Side-chain changes in a nanobody modelled against a DUF86 protein

The target was a DUF86-containing protein from a mine drainage metagenome, with the sequence: MTTESERDARRIDDMLDVLRDLREHLRIGWEAFSRDRDTQKIVAYDLMILGEAAGKLSKRTQKANPSIPWDDIVEYRNDLIHEYQRIDLEGTWDFVTQKLPALERRLRRARVAPTRPD

The starting nanobody, numbered sequentially along its chain, was: DVQLVESGGGLVQPGGSLRLSCAASESDLSDYVMAWYRQGPGEQRELVAVILSDGSAFYADSVKGRFTISRDNAKNMVYLLMSNLRPEDTAVYYCNRGRSSPWGQGTQVTVSS

This is the structural model for those sequences.
């Protein structure tokens, strides 16, 4: 039996895994990222997972973690990758490099003490 | 953790077709991004196709137009229909849920005359 709390925890873990993968792929720097279509497709896939996980979290878990911009994550993912082959590379780079550290910290806090929960 | 089981592989001649299946033993797949990967001899595992929870699908350039990813939520299944197969499609094929699921054993596809 899988509870809403357990499903939310798994989705947060998925988001954390995605953020780690994004950080690793962006370590190559802007110049390398902008020229490597294979890396760009992996990043696009990561953003699809991030947006799906954020959008599928229960409203209870979202409300318990109001410092995380849930709607913005879903909308920004849609804005950046609404066609897989035409990713806005500069926008993706800026969003991830500017937002990722804070988002990762906040998701880790949400994971340790979700909607208290049991 | 979810356990994913791939099936449907086999030996096929060039130009042939196969349909791969992905099933989960205990978890509902319908609300997740699902993907197929493949790993050829001596190669790294590569992303082949992605399907979102709403059914939108995306493909690697090497398979676009030849492969179709689909899902049947009533059966809790994800499929990869492979058409016009080529020897370079020879690989072990794996499905995965949201990058976080453990890799299964995969299913071997061999395209050879």
């Amino acid at each position: 039996m899988t509870t809403e709390s357990e499903r939310d925890a798994r989705r947060i873990d998925d988001m954390l895994d995605v953020l780690r993968d994004l950080r690793e792929h962006l370590r190559i720097g802007w110049e390398a990222f902008s020229r490597d279509r294979d890396t760009q497709k992996i990043v696009a896939y990561d953003l699809m997972i991030l947006g799906e996980a954020a959008g599928k979290l229960s409203k209870r878990t979202q409300k318990a973690n109001p410092s995380i911009p849930w709607d913005d994550i879903v909308e920004y993912r849609n804005d950046l990758i609404h066609e897989y082959q035409r990713i806005d590379l500069e926008g993706t780079w800026d969003f991830v490099t500017q937002k990722l550290p804070a988002l990762e910290r906040r998701l880790r806090r949400a994971r340790v003490a979700p909607t208290r929960p049991d | 953790d979810v356990q994913l089981v791939e099936s449907g592989g086999g030996l096929v001649q060039p130009g042939g077709s196969l349909r791969l299946s992905c099933a989960a033993s205990e978890s509902d797949l319908s609300d997740y991004v699902m993907a197929w990967y493949r790993q050829g001899p001596g190669e790294q595992r590569e992303l082949v196709a992605v399907i979102l929870s709403d059914g939108s699908a995306f493909y690697a350039d090497s398979v676009k137009g030849r492969f179709t990813i689909s899902r049947d939520n009533a059966k809790n299944m994800v499929y990869l229909l492979m058409s016009n197969l080529r020897p370079e499609d020879t690989a072990v094929y794996y499905c995965n849920r949201g990058r976080s699921s453990p890799w299964g054993q995969g299913t071997q596809v061999t395209v050879s005359s």

No experiments were involved; all structures and binding outcomes are computational predictions.

The first variant changed the binder's arginine 99, in CDR3, to aspartate. The arginine had formed salt bridges with target Asp21 and Asp46 and rested against Tyr45 and Ile49. Predicted engagement fell relative to the parent, the best design so far. No reliable binding arrangement emerged, possibly because a negative charge now faced the target's carboxylates.

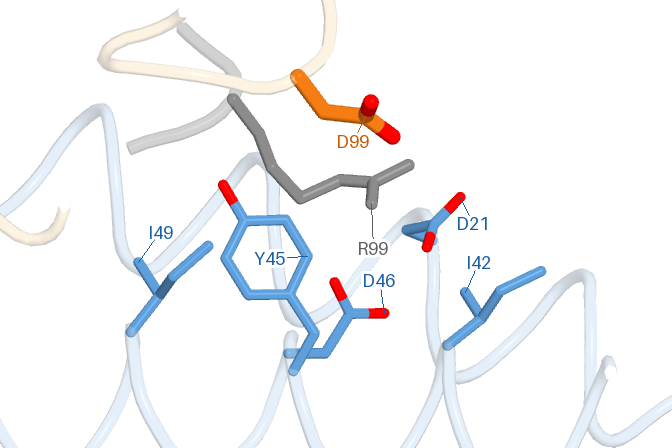
Arginine 99 to aspartate, overlaid on the parent's pose near target Asp21 and Asp46, with the old side chain gray, the new one orange and target residues blue. These views use one predicted model apiece and draw its polar contacts as dashes; the discussion ignores those that don't recur across predictions.

Tyrosine 32 in CDR1, which grazed target Arg11 and Asp14, was changed to glutamine. The binder was predicted to be looser than the parent. Its position on the target became uncertain, which the tyrosine's faint contacts did not readily explain.

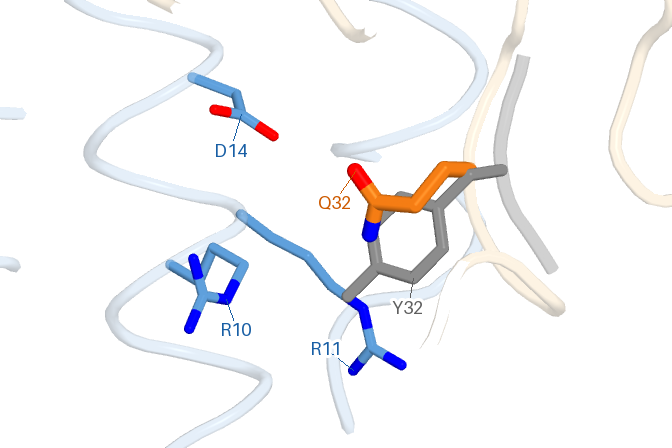
Tyrosine 32 to glutamine, with target Arg10, Arg11 and Asp14.

Glycine 98 in CDR3, marginally in contact with target Asp14, Tyr45 and Ile49, was changed to serine. The modelled interface was more stable, and this variant became the parent. The serine settled against target Asp14. Elsewhere, binder Tyr37 gained a hydrogen bond to target Tyr45, binder Asp54 paired with target Arg77, and binder Arg99 reached target Val18. Replacing a flexible glycine may have steadied the loop.

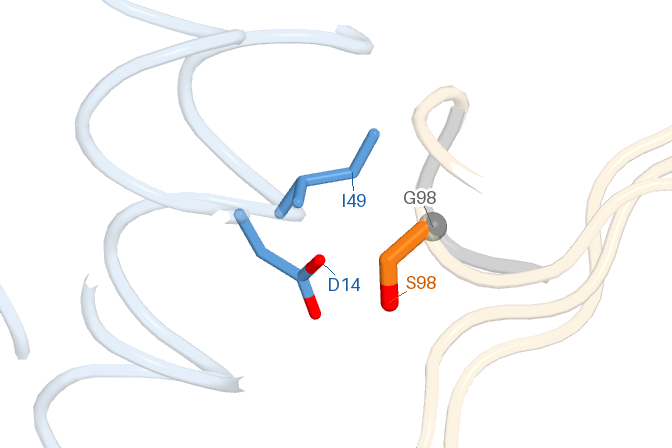
Glycine 98 to serine, with target Asp14 and Ile49.

Next, tyrosine 32 became phenylalanine and serine 100 became glycine. The tyrosine had leaned on target Arg11, while the CDR3 serine hydrogen-bonded to target Asp14 and touched Asp17. Carrying both changes, the binder was greatly impaired in predicted binding and could not be placed reliably. Each change removed a hydroxyl beside charged target residues, but their effects could not be separated.

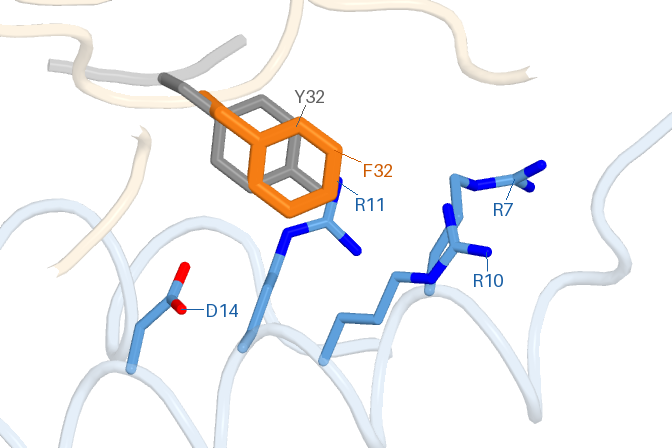
Tyrosine 32 to phenylalanine, with target Arg10, Arg11 and Asp14.

Serine 27 in CDR1, which had no lasting contact with the target, was changed to glutamate. Predicted binding worsened. The glutamate only brushed target Arg10. Although binder Arg97 gained a salt bridge to target Asp14, binder Tyr32, Phe58 and Arg99 lost contact with target Arg11, Ile81 and Val18, respectively, suggesting an unhelpful shift across the interface.

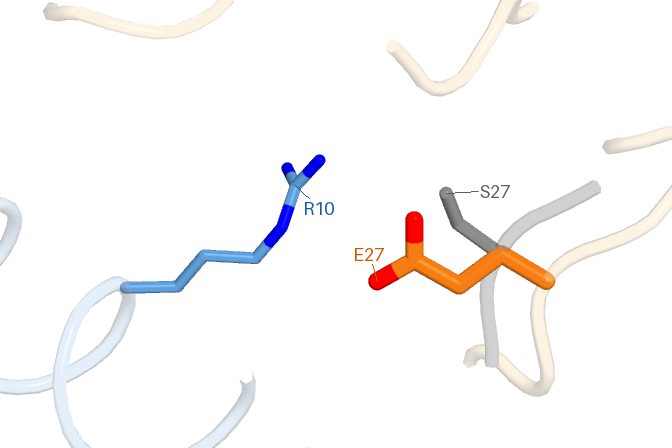
Serine 27 to glutamate, with target Arg10.

Serine 53 in CDR2 was changed to lysine. The serine had hydrogen-bonded to target Glu52 through both backbone and side-chain contacts. The change made for a much worse binder in the prediction, with no dependable pose. Lysine can pair with glutamate, but here it may have been too long for the site, or repelled by nearby target Lys56.

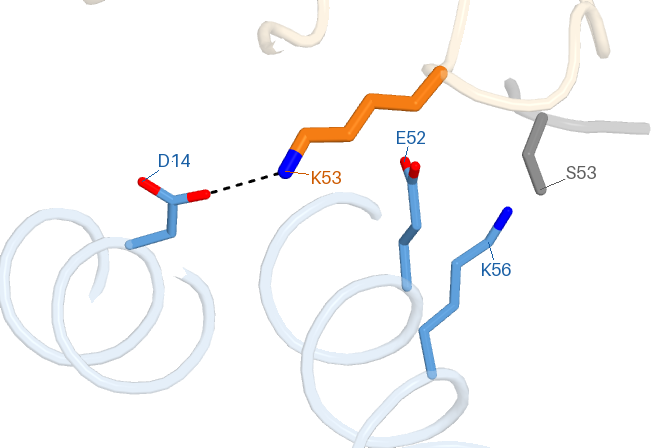
Serine 53 to lysine, with target Glu52 and Lys56.

Serine 56 in CDR2, without a consistent target contact, was changed to arginine, and serine 98, against target Asp14, to histidine. Predicted engagement dropped sharply, and the arrangement of the complex was left unresolved. An imidazole ring may have crowded position 98, although the arginine could also have been responsible.

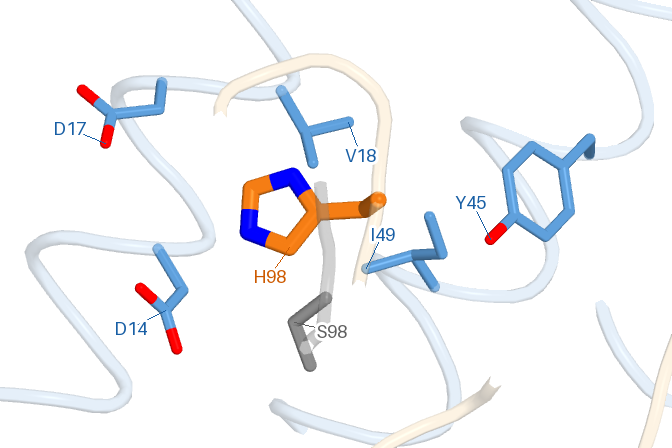
Serine 98 to histidine, with target Asp14, Tyr45 and Ile49.

Serine 53 and phenylalanine 58, both in CDR2, were each changed to leucine. The serine had bonded to target Glu52, and the ring had covered target Met48, Ile81 and Tyr84. The binder was expected to be far looser than the parent, and no convincing complex was obtained. Burying a carboxylate against leucine at position 53 could have been costly, as could reshaping the hydrophobic contact at 58.

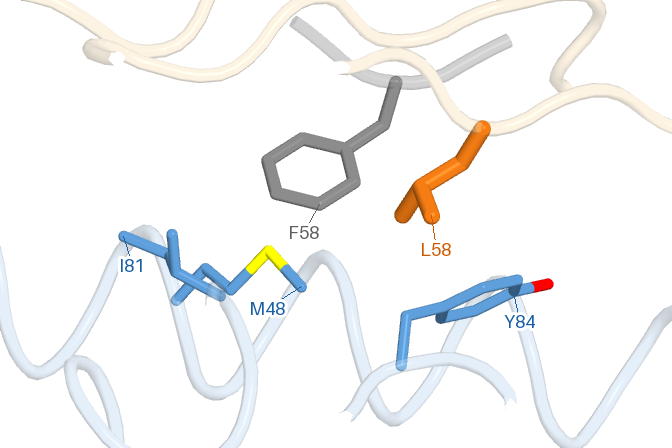
Phenylalanine 58 to leucine, with target Met48, Ile81 and Tyr84.

In CDR1, tyrosine 32, beside target Arg11, was changed to leucine, and alanine 35, against target Tyr45, to tryptophan. The computed interface was much less stable, with no well-defined orientation. An indole in place of a methyl group plausibly took up the space for target Tyr45, though the loss of the binder's tyrosine may also have mattered.

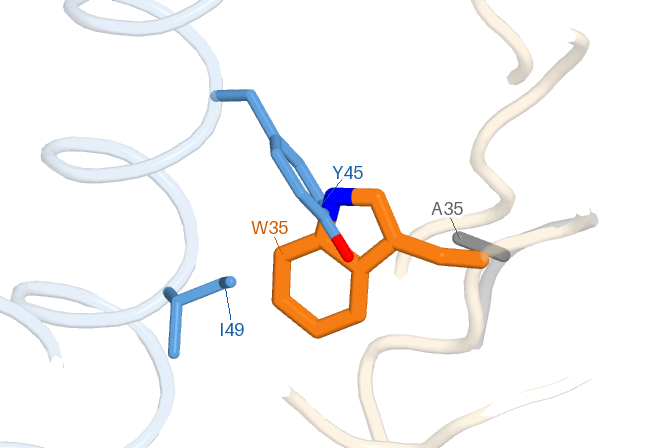
Alanine 35 to tryptophan, overlaid on the parent's pose beside target Tyr45 and Ile49.

Serine 53 to arginine was combined with serine 100 to aspartate. These serines had hydrogen-bonded to target Glu52 and Asp14, respectively. With this pair, the binder was severely impaired in predicted binding and found no trustworthy placement. The arginine may have been too bulky, and the aspartate may have been repelled by target Asp14 and Asp17.

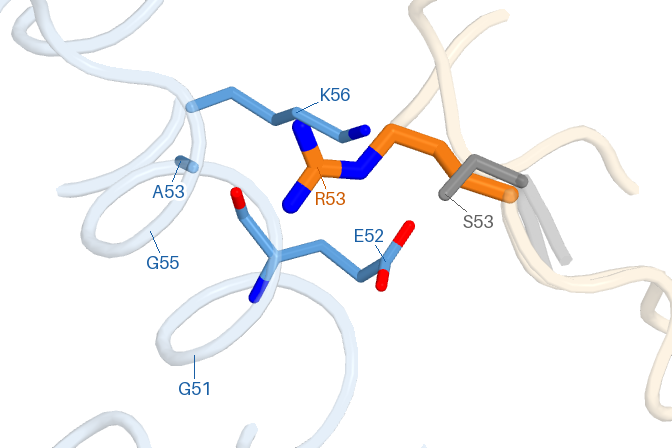
Serine 53 to arginine, overlaid on the parent's pose near target Glu52 and Lys56.

Serine 98, adjoining target Asp14, was changed to histidine, this time with serine 101 to glutamine, at a CDR3 position lacking any regular target contact. Predicted binding worsened greatly, and the pose was again uncertain. Histidine 98 was common to two poorly performing variants and was therefore suspect, but it was never tried alone.

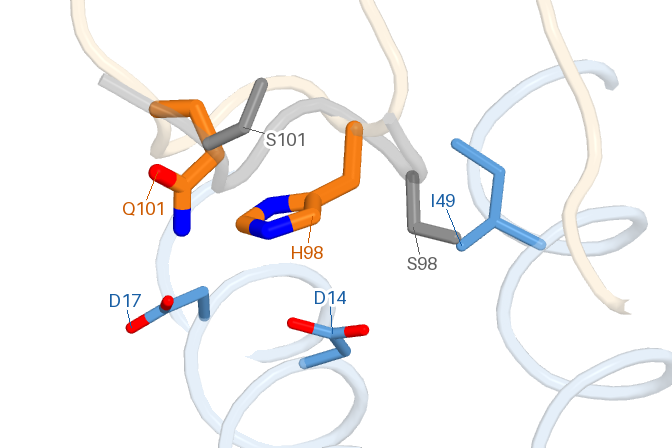
Serine 98 to histidine and serine 101 to glutamine, with target Asp14, Asp17 and Ile49.

Arginine 99 was changed to serine. In this parent it formed salt bridges with target Asp17, Asp21 and Asp46 and lay along Val18, Tyr45 and Ile49. The result was a far worse binder in the model. The serine merely skimmed target Val18. Binder Arg97 picked up target Arg10 and Asp14, but binder Asp31 lost its packing against target Lys56, and binder Tyr37 its hydrogen bond to target Tyr45. In this setting, nothing appeared to replace the arginine's hold on the acidic patch.

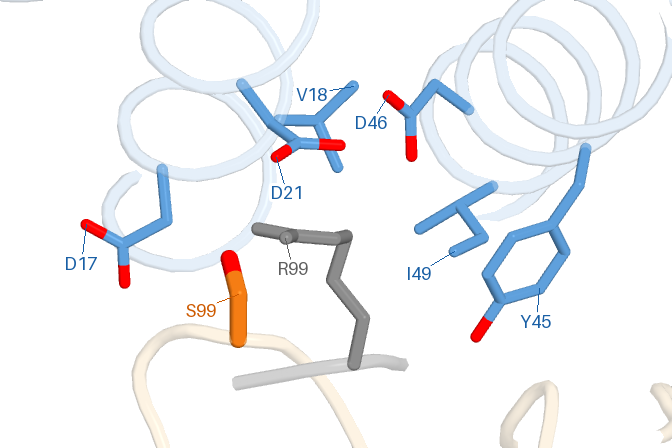
Arginine 99 to serine, with target Asp17, Val18, Asp21 and Asp46.

Phenylalanine 58, resting on target Met48, Ile81 and Tyr84, was changed to isoleucine. Predicted engagement was reduced. The isoleucine retained target Met48 and Tyr84 but not Ile81, while binder Leu52 parted from target Met48 and binder Arg99 from target Val18. The smaller side chain may have loosened packing without compensation elsewhere.

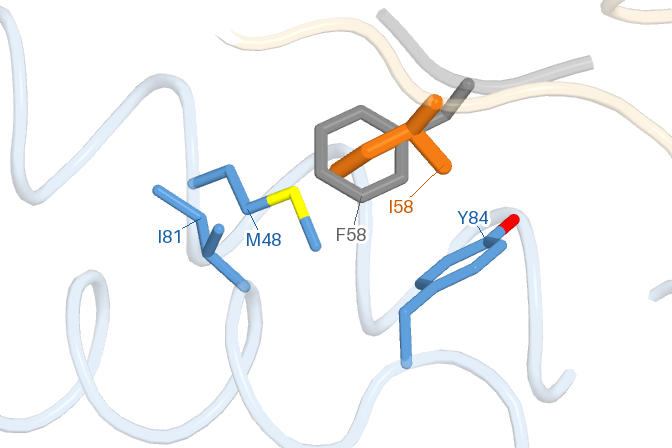
Phenylalanine 58 to isoleucine, with target Met48, Ile81 and Tyr84.

Arginine 99, paired with target Asp17, Asp21 and Asp46, became histidine, while serine 100, bonded to target Asp14, became lysine. The binder was predicted to be looser than the parent. The histidine hydrogen-bonded to target Asp21 and touched Ile49, and the lysine formed salt bridges with target Asp14 and Asp17. These apparently did not offset the loss of the link to target Asp46, of binder Tyr37's bond to target Tyr45, and of binder Ser98's contact with target Asp14.

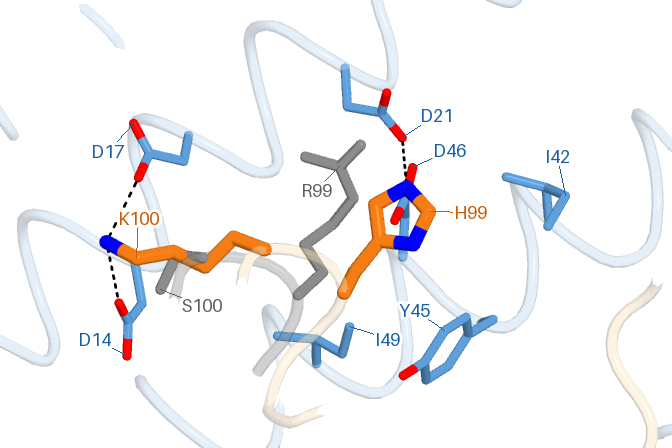
Arginine 99 to histidine and serine 100 to lysine, with target Asp14, Asp17, Asp21 and Asp46.

In CDR2, valine 50, against target Tyr45, was changed to glycine, and phenylalanine 58, over target Met48, Ile81 and Tyr84, to serine. The modelled interface was far less stable, and no credible pose remained. Together the changes probably stripped away too much nonpolar surface.

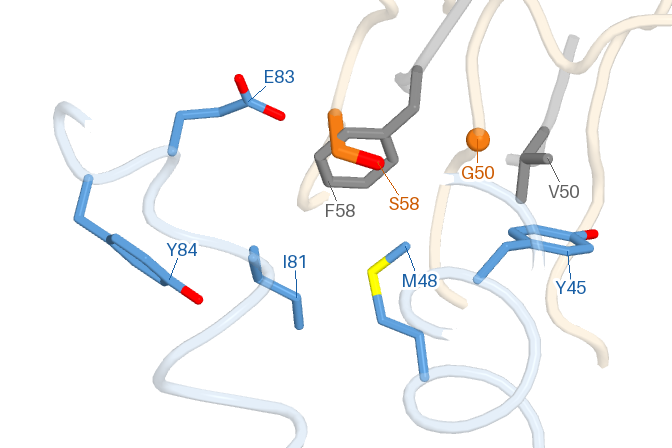
Valine 50 to glycine and phenylalanine 58 to serine, with target Tyr45, Met48, Ile81 and Tyr84.

Phenylalanine 58 to valine was combined with arginine 99 to serine, replacing the ring over target Met48, Ile81 and Tyr84 and the charge among target Asp17, Asp21 and Asp46. Carrying both, the binder was improved in predicted binding and became the parent. The valine kept target Met48 and Tyr84, and the serine now hydrogen-bonded to target Asp21 and Asp46. Binder Asp31 gained a salt bridge to target Arg11, and binder Tyr37 exchanged its hydrogen bond to target Tyr45 for packing. Less favorably, binder Tyr32 and Leu52 lost contacts, and binder Glu46 approached the like-charged target Asp38. Serine 99 alone had fared very poorly, so the pair may have allowed the binder to seat differently; valine 58 was not tried alone.

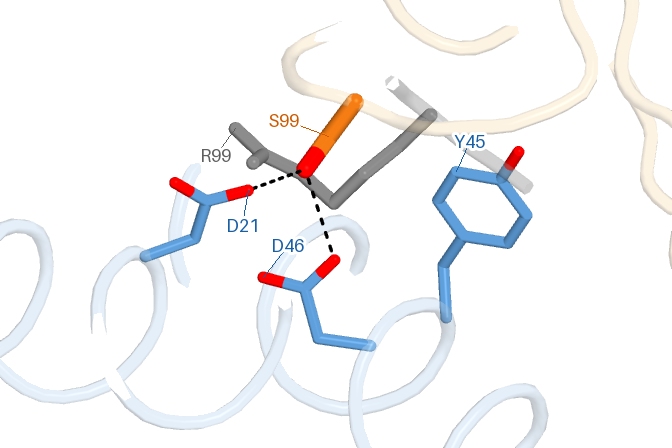
Arginine 99 to serine, with the earlier binder overlaid on the new pose near target Asp21, Tyr45 and Asp46.

Aspartate 31 in CDR1 was changed to tyrosine and serine 53 to alanine. The aspartate had formed salt bridges with target Arg10, Arg11 and Lys56, and the serine hydrogen bonds with target Glu52 and Lys56. Predicted binding worsened greatly. The tyrosine only grazed target Arg11, and the alanine retained just the backbone bond to target Glu52. Binder Val33 gained a backbone bond to target Tyr45, while binder Leu47 lost target Ile42. Removing both the charge and the hydroxyl probably left this polar region poorly matched.

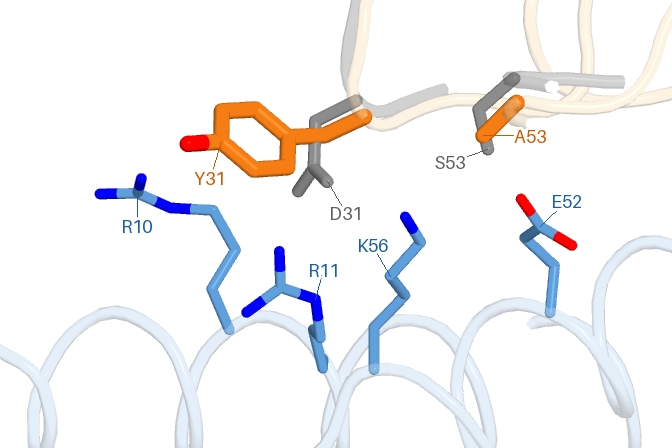
Aspartate 31 to tyrosine and serine 53 to alanine, with target Arg10, Arg11, Glu52 and Lys56.

Aspartate 31, paired with target Arg10, Arg11 and Lys56, was changed to glutamate, and serine 98, now only lightly touching target Tyr45 and Ile49, to asparagine. The pair made for a far better binder in the prediction and was kept. The glutamate retained only the salt bridge to target Arg10, and the asparagine brushed target Asp14, Val18, Tyr45 and Ile49. Binder Leu52 regained target Met48, and binder Ser99 added packing and a backbone hydrogen bond to target Tyr45. The benefit may have come from a closer fit around that tyrosine, though neither change could be credited separately.

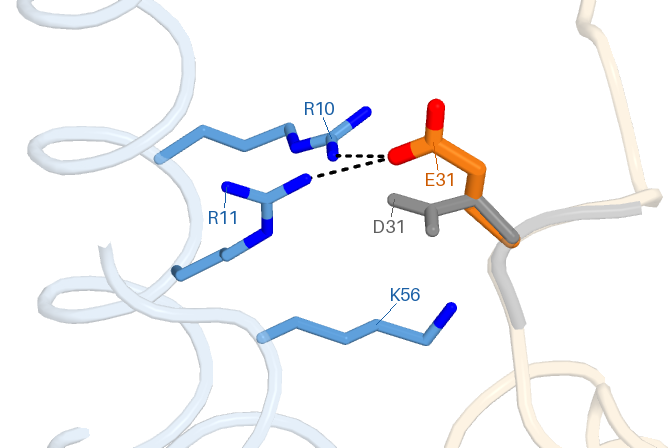
Aspartate 31 to glutamate, with target Arg10, Arg11 and Lys56.

This last variant was the best overall, with a confidently modelled interface and far better predicted binding than the start. It carried Glu31, Val58, Asn98 and Ser99: DVQLVESGGGLVQPGGSLRLSCAASESDLSEYVMAWYRQGPGEQRELVAVILSDGSAVYADSVKGRFTISRDNAKNMVYLLMSNLRPEDTAVYYCNRNSSSPWGQGTQVTVSS

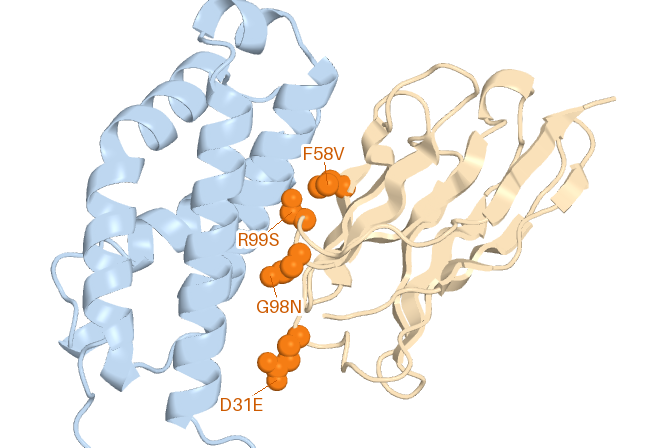
The final complex, with the target pale blue, the binder pale orange and side chains differing from the start as orange spheres.

The predictions favored a binder that enclosed target Tyr45 with nonpolar side chains at 33, 35, 47 and 50 and with framework Tyr37, supported by hydrogen bonds from binder Asn96 and Ser99. The target's patch of Met48, Ile81 and Tyr84 suited hydrophobic residues at binder positions 52 and 58. Around this core, the models favored an acidic residue at 31 facing target Arg10, tyrosine at 32, serine at 53 for target Glu52 and Lys56, and aspartates at 54 and 61 for target Arg77 and Arg37. Position 98 suited a modest polar side chain, and position 99 a hydrogen-bond donor reaching both target Asp21 and Asp46: arginine or, in the company of Val58, serine.

The predictions disfavored aspartate at 99 and lysine at 53. Less certainly, since these came in paired changes, they also disfavored rings at 31, 35 and 98, aspartate at 100, and loss of nonpolar surface at 50 and 58. Overall fit appeared to matter more than the number of salt bridges.